Student: Which surface of the target, a Knr4/Smi1-like domain-containing protein, does this 68-residue minibinder cover?

Target: MWKNMILEIGDILKSVNYKLNTPATDTEVQRLREHVKEKFNVDLPSEYEEFLKTVNGLDFDGLVLYGVDSSLLETKKDEHICGFIDTNEIWYENEFQKEYLFFGDSNIAWFCKSLSDGTYLELDKPSGTVMNTYNDFNTMLEEALKITLL

Starting binder: SLRLRRFMARYKERFKEAIREGDEEEFRRVEEEAVENLVREGLVDLDDVLPQLRIYKVMFELERRRRQ

Computed backbone of the complex, before any changes:
């Protein structure tokens, strides 16, 4: 279960005087959902919204999972958040046409959802070759988190 | 930062393998190599690398405890 992996990362971070990002609130997730619909004309997966309410993005051991963009947060936080909208716009401008909805990346992989058929994918960086497919967001999330753990 | 990610990516798999195997000699060798290259290249700040090195040390110790 990916939540146990997040707890393990949190324990490691605490031992070096860091902490997990503050969970996004229901209001902050709603704002993201609305802006994503407006900008990209897609729905957010409900499992990604649950991730955001558990931890608002993650940057650990080279894995970056996107969170609610800082401009949409209710309060200022001194936290490093890679914004979901901003980062997808970067990928759309530089790497891909709007084929995928991206949730995270590492130096060697993108983690995304195919907008044409709804499958979740791990793509090779930089080639874009499909390296793995997943049936749902949680399975993809677990596999991504395993890269940062042993 | 993107430079930090790229720098650390050179060593990530070697650190992980040393951690998984409990190989303290290889862990120290990888750490020394990373620090030497950091100083020589000057592309990333030592203050940015040290926290990541400390994370790998914590992971090494946790994995060692799990084996006992």
């Amino acid at each position: 279960m990916w939540k146990n992996m997040i707890l393990e990362i949190g324990d490691i971070l605490k031992s070096v005087n860091y902490k997990l990002n503050t969970p996004a609130t229901d209001t902050e997730v709603q704002r993201l959902r609305e802006h994503v619909k407006e900008k990209f004309n897609v729905d957010l997966p409900s499992e990604y919204e649950e991730f955001l309410k558990t931890v608002n993005g993650l940057d650990f051991d080279g894995l970056v999972l996107y969170g609610v963009d800082s401009s949409l947060l209710e309060t200022k936080k001194d936290e490093h958040i890679c914004g979901f909208i901003d980062t997808n716009e970067i990928w759309y401008e530089n790497e891909f046409q709007k084929e995928y909805l991206f949730f995270g990346d590492s130096n060697i992989a993108w983690f995304c959802k195919s907008l044409s058929d709804g499958t979740y994918l791990e793509l090779d960086k930089p080639s874009g070759t499909v390296m793995n497919t997943y049936n749902d967001f949680n399975t993809m999330l677990e596999e991504a988190l395993k890269i940062t753990l042993l | 930062s993107l430079r930090l990610r790229r720098f650390m990516a050179r060593y990530k798999e070697r650190f992980k393998e040393a951690i998984r195997e409990g190989d303290e000699e290889e862990f120290r060798r990888v750490e020394e190599e990373a620090v030497e290259n950091l100083v020589r290249e000057g592309l990333v700040d030592l203050d940015d690398v040290l926290p990541q090195l400390r994370i790998y040390k914590v992971m090494f110790e946790l994995e060692r405890r799990r084996r006992q």

Tutor: Binder helix 3 lies against a largely hydrophobic patch formed by the target's Ile12, Val16, Tyr18 and Phe60. Helix 1 runs from the target's Asp105 and Asn107 to its C-terminal Leu150, and both helices meet its loop residue Asp61. All structures and outcomes here are computed, not measured.

Student: What happens with Lys16→Leu in binder helix 1?

Tutor: It is predicted to destabilize the complex severely. Lys16 forms a salt bridge with the target's Asp61, hydrogen-bonds to its Ile147 backbone and rests against its Leu150. Leucine can make neither polar contact, which may be why no reliable binding mode emerges.

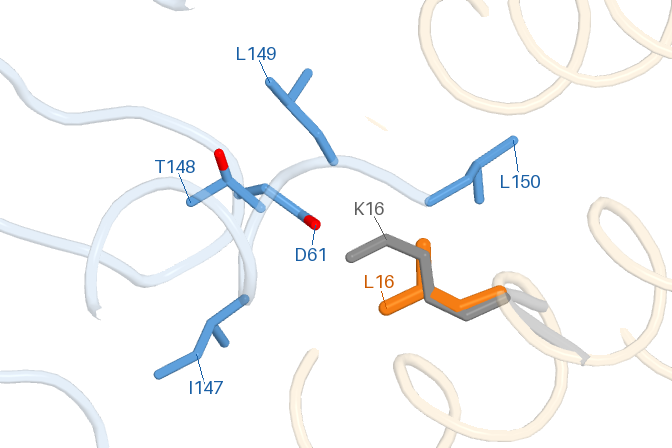
Lys16→Leu overlaid on the baseline pose near the target's Asp61, Ile147 and Leu150, with the old side chain gray, the new one orange and target residues blue. Each close-up shows one of several predicted models, with close polar atoms joined by dashes; some don't hold up in repeat predictions, and the text doesn't count them.

Student: And Leu2→Glu, at the start of that helix?

Tutor: The modelled interface improves, and this mutant becomes the baseline. Leu2 has no lasting contact, and glutamate only grazes the target's Asn107. Binder Arg5, however, shifts its backbone hydrogen bond from the target's Ser106 to Gly62 and packs against both, so the benefit may be indirect.

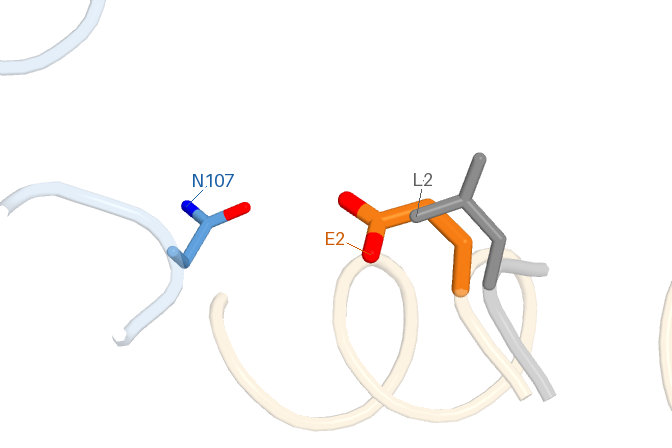
Leu2→Glu beside the target's Asn107.

Student: What about Tyr56→Arg in helix 3?

Tutor: That is predicted to impair binding greatly. Tyrosine both hydrogen-bonds to the target's Asp61 and packs against it, whereas the mutant has no dependable placement. A positive charge apparently cannot substitute for a hydroxyl held on a rigid ring.

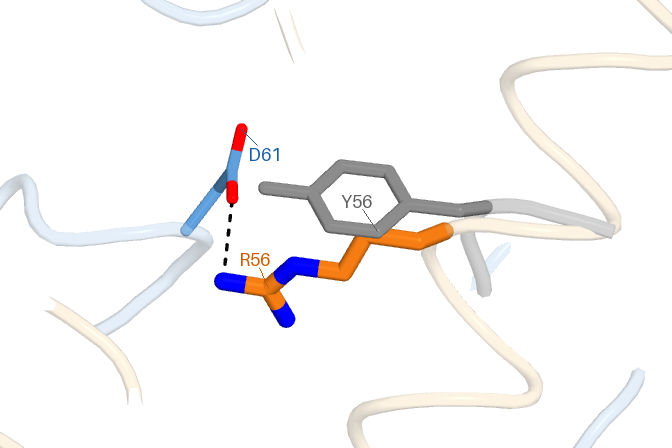
Tyr56→Arg with the target's Asp61.

Student: Suppose Lys16→Asn comes with Ile19→Trp?

Tutor: The modelled interface deteriorates sharply, leaving no trustworthy pose. Asparagine lacks the charge and reach that Lys16 brings to the target's Asp61 and the Ile147 and Thr148 backbone. Tryptophan may crowd the target's Leu150, where Ile19 rests. Either could be responsible.

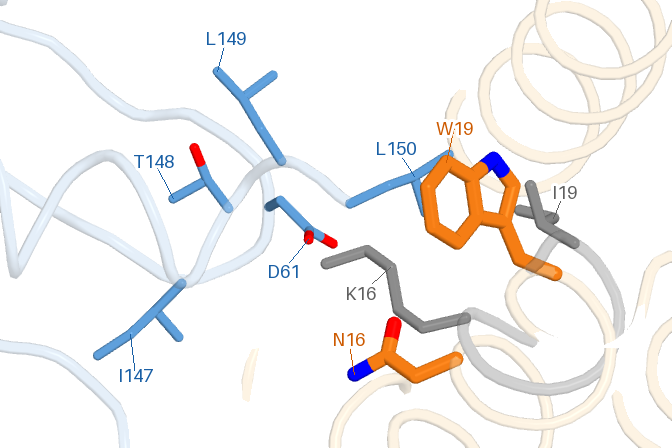
Lys16→Asn and Ile19→Trp overlaid on the baseline pose near the target's Asp61, Ile147, Thr148 and Leu150.

Student: How does Gln52→Leu in helix 3 fare?

Tutor: It is predicted to be very harmful. Glutamine hydrogen-bonds to the target's Asp61, while leucine finds no lasting partner. That carboxylate seems to need a donor here, even though binder Arg5 and Lys16 each gain a contact.

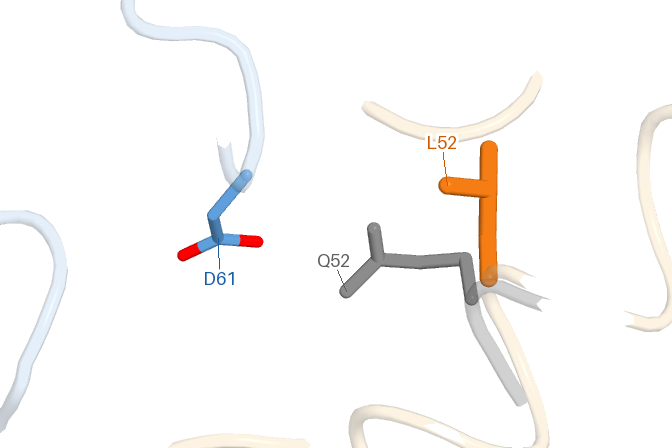
Gln52→Leu near the target's Asp61.

Student: And Arg20→Asn in helix 1?

Tutor: Predicted binding is about unchanged, so the baseline stays. Arginine only brushes the target's Leu150, and asparagine brushes its Asn107. The binder adopts a different pose, though, which complicates the comparison.

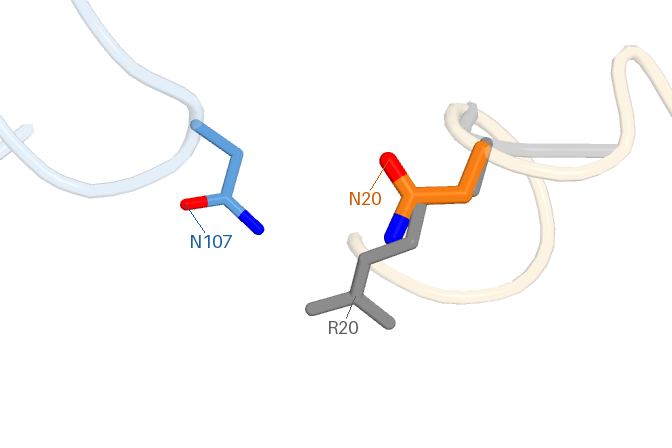
Arg20→Asn near the target's Asn107, with the baseline binder overlaid on the new pose.

Student: What does Leu62→Arg in helix 3 do?

Tutor: It is predicted to stabilize the complex substantially, and it joins Glu2 in the baseline. Leucine hardly reaches the target's Ile12; arginine packs against it, as binder Val58 now does too. The longer side chain probably covers that hydrophobic residue better. The target's nearby Glu8 and Asp11 may also suit its charge, although no salt bridge appears.

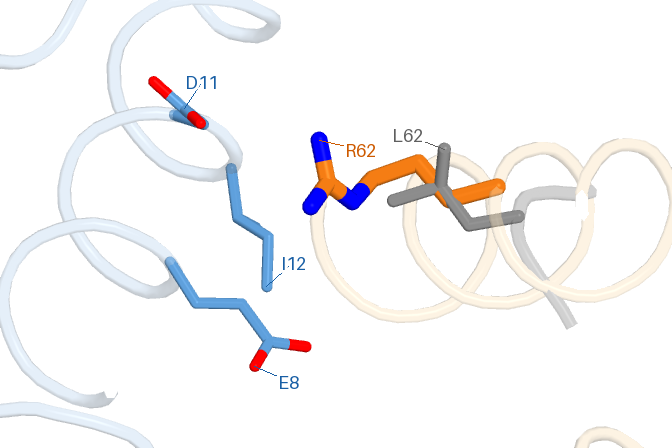
Leu62→Arg among the target's Glu8, Asp11 and Ile12.

Student: What about Arg5→Asn with Ala9→Leu, both in helix 1?

Tutor: Together they are predicted to impair binding severely. Arg5 forms a salt bridge with the target's Asp105 and hydrogen-bonds to the backbone of Gly62, Asp105 and Ser106. Asparagine merely skims the target's Asn107, as both alanine and leucine do from position 9. Losing arginine's network is the likelier cause, but the pair does not isolate it.

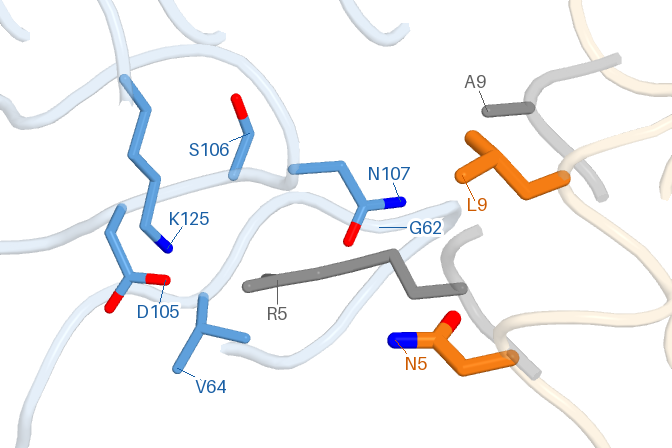
Arg5→Asn and Ala9→Leu near the target's Gly62, Asp105, Ser106 and Asn107.

Student: And Arg65→Ala in helix 3?

Tutor: It is predicted to be harmless, without any gain. Neither side chain engages the target steadily, and the baseline keeps arginine.

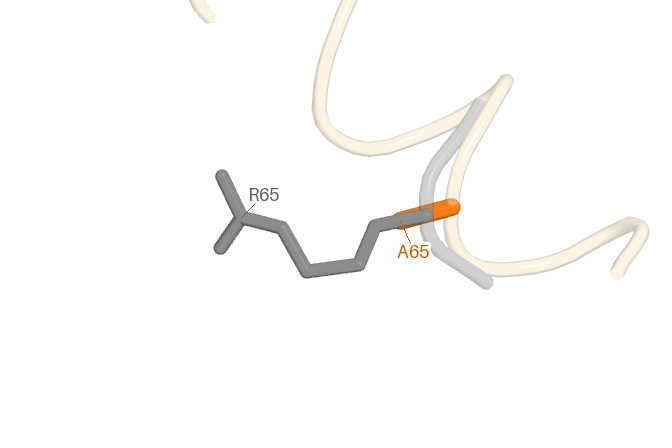
Arg65→Ala, with no target residue close enough to show.

Student: How about Ile19→Glu?

Tutor: The modelled interface deteriorates badly. Isoleucine packs against the target's Leu150, while glutamate just grazes its Leu149. Binder Met59 and Glu63 also leave Leu150, and Lys16 loses its bond to the target's Ile147. A negative charge probably suits this hydrophobic chain end poorly.

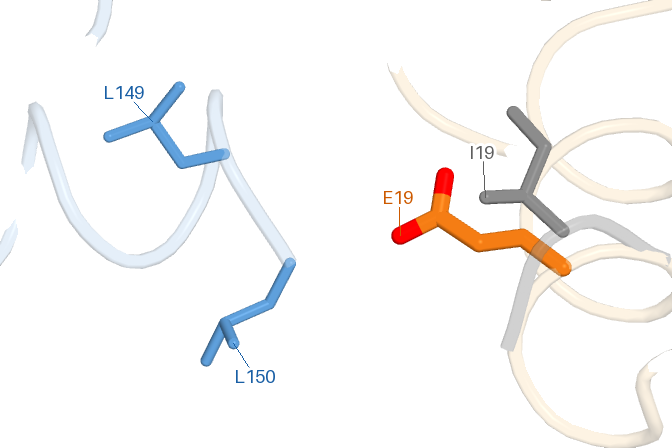
Ile19→Glu beside the target's Leu149 and Leu150.

Student: What comes of Lys12→Arg in helix 1 with Pro51→Leu in helix 3?

Tutor: The pair is predicted to be helpful, and both enter the baseline. Arginine keeps lysine's salt bridge, backbone hydrogen bond and packing with the target's Asp61, and adds a bond to its Ile147 backbone. Leucine extends proline's contact with the target's Tyr18 to its Val16. Meanwhile, binder Lys16 gives up Ile147, and Ile19 and Met59 stop packing on Leu150. Extra hydrogen bonding and hydrophobic coverage are both plausible explanations, so neither replacement gets sole credit.

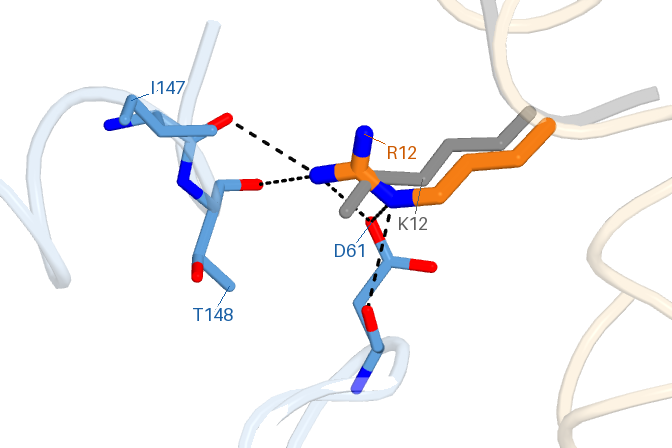
Lys12→Arg with the target's Asp61, Ile147 and Thr148.

Student: And Arg5→Asp with Arg54→Lys in helix 3?

Tutor: They are predicted to destabilize the complex. Aspartate loses all of Arg5's contacts and shares the charge of the target's Asp105. At position 54, either residue only brushes the target's Val16. That points toward position 5, without proving it.

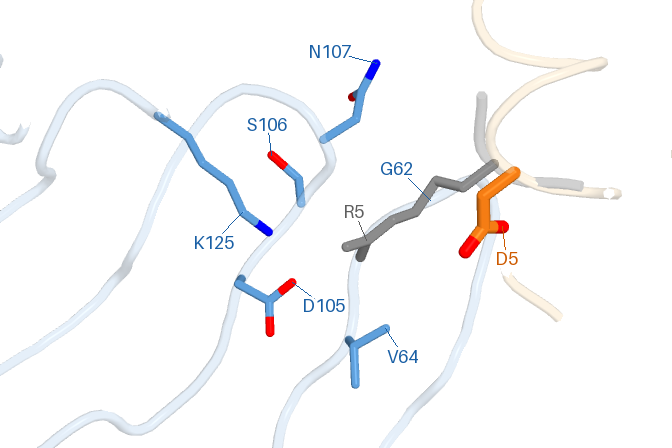
Arg5→Asp near the target's Gly62, Asp105, Ser106 and Lys125.

Student: What about Val39→Ile in helix 2?

Tutor: The modelled interface holds level, so valine stays. Neither residue makes steady contact with the target. A salt bridge appears between binder Arg66 and the target's Glu8, without evident benefit.

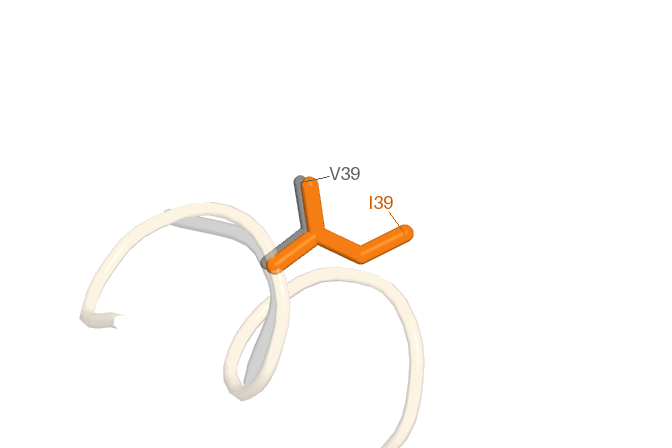
Val39→Ile, with no target residue in range.

Student: How does Lys16→Glu turn out?

Tutor: It is predicted to be highly harmful. Glutamate still rests on the target's Leu150, but loses the salt bridge to Asp61 and the hydrogen bond to the Thr148 backbone. New contacts elsewhere, including a bridge from binder Arg62 to the target's Glu8, do not compensate. Like the leucine and asparagine mutants, this suggests a need for a long, positive side chain.

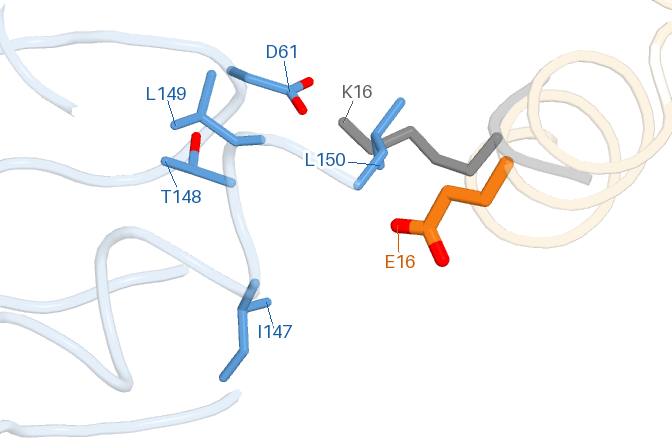
Lys16→Glu near the target's Asp61, Thr148 and Leu150.

Student: And its neighbor, Glu17→Ala?

Tutor: The predicted effect is neutral, and the baseline stands. Neither side chain has a steady partner on the target.

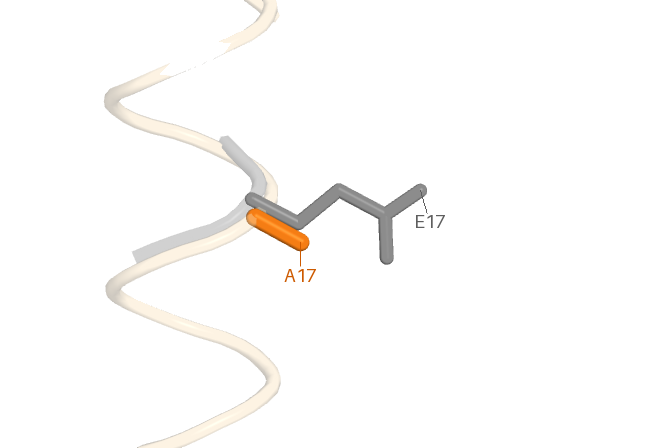
Glu17→Ala, with no target residue nearby to draw.

Student: What does Arg20→Val do?

Tutor: It is predicted to leave binding much the same, and is not kept. Valine loses arginine's faint touch on the target's Leu150. As with asparagine, this position seems tolerant.

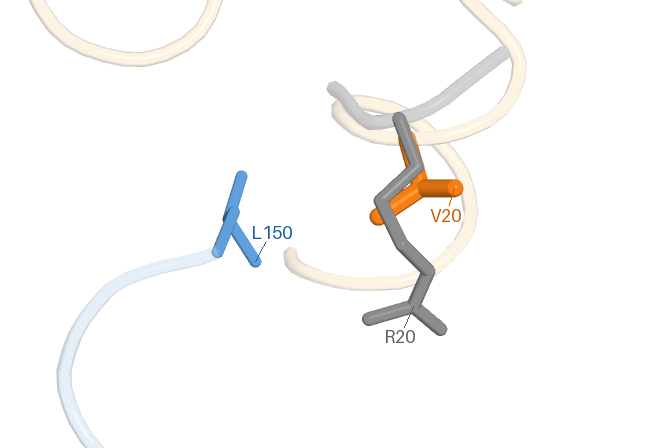
Arg20→Val near the target's Leu150.

Student: And Arg5→Phe with Tyr56→Phe?

Tutor: That combination is predicted to impair binding markedly. Phe5 packs against the target's Asn107 but cannot reproduce arginine's salt bridge or hydrogen bonds. Phe56, lacking the hydroxyl, loses the bond to the target's Asp61 and scarcely meets it. Both losses could contribute.

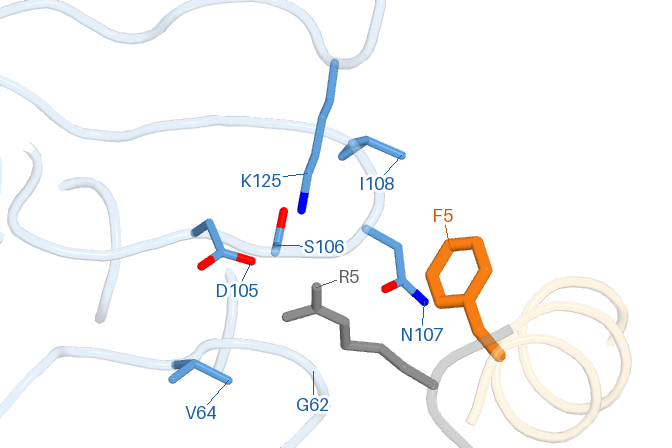
Arg5→Phe near the target's Gly62, Asp105, Ser106 and Asn107.

Student: Which design comes out best overall?

Tutor: The one carrying Leu2→Glu, Lys12→Arg, Pro51→Leu and Leu62→Arg. It is predicted to bind far better than the start, with a confidently modelled interface.

Final binder: SERLRRFMARYRERFKEAIREGDEEEFRRVEEEAVENLVREGLVDLDDVLLQLRIYKVMFERERRRRQ

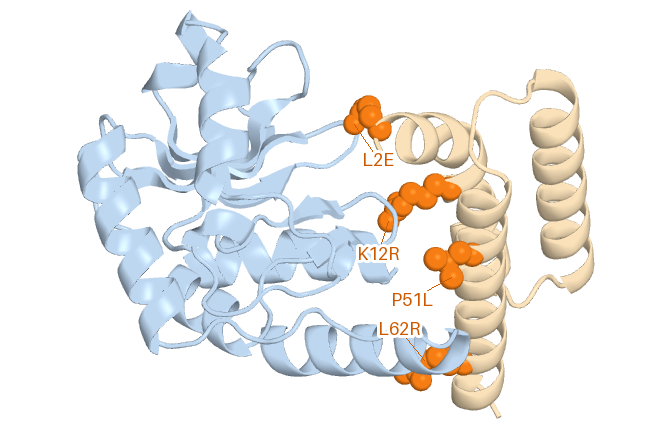
The whole final complex, with the target pale blue, the binder pale orange and side chains that differ from the start as orange spheres.

Student: So what does this target want from a binder?

Tutor: The predictions favor surrounding its Asp61 with hydrogen-bond donors: the positive Arg12 and Lys16, which also reach the backbone near its C-terminus, and the neutral Gln52 and Tyr56. They favor Arg5 for the target's Asp105 and adjacent backbone, although every replacement there comes paired with another. On the hydrophobic patch, binder Leu51, Ile55, Val58, Met59 and the long Arg62 supply the packing, while Glu2 seems to help indirectly.

Binder positions 17, 20, 39 and 65 tolerate the replacements tried. The predictions argue against removing donors around the target's Asp61, swapping Tyr56 for arginine, or putting acidic side chains at binder positions 16 and 19, and probably at 5.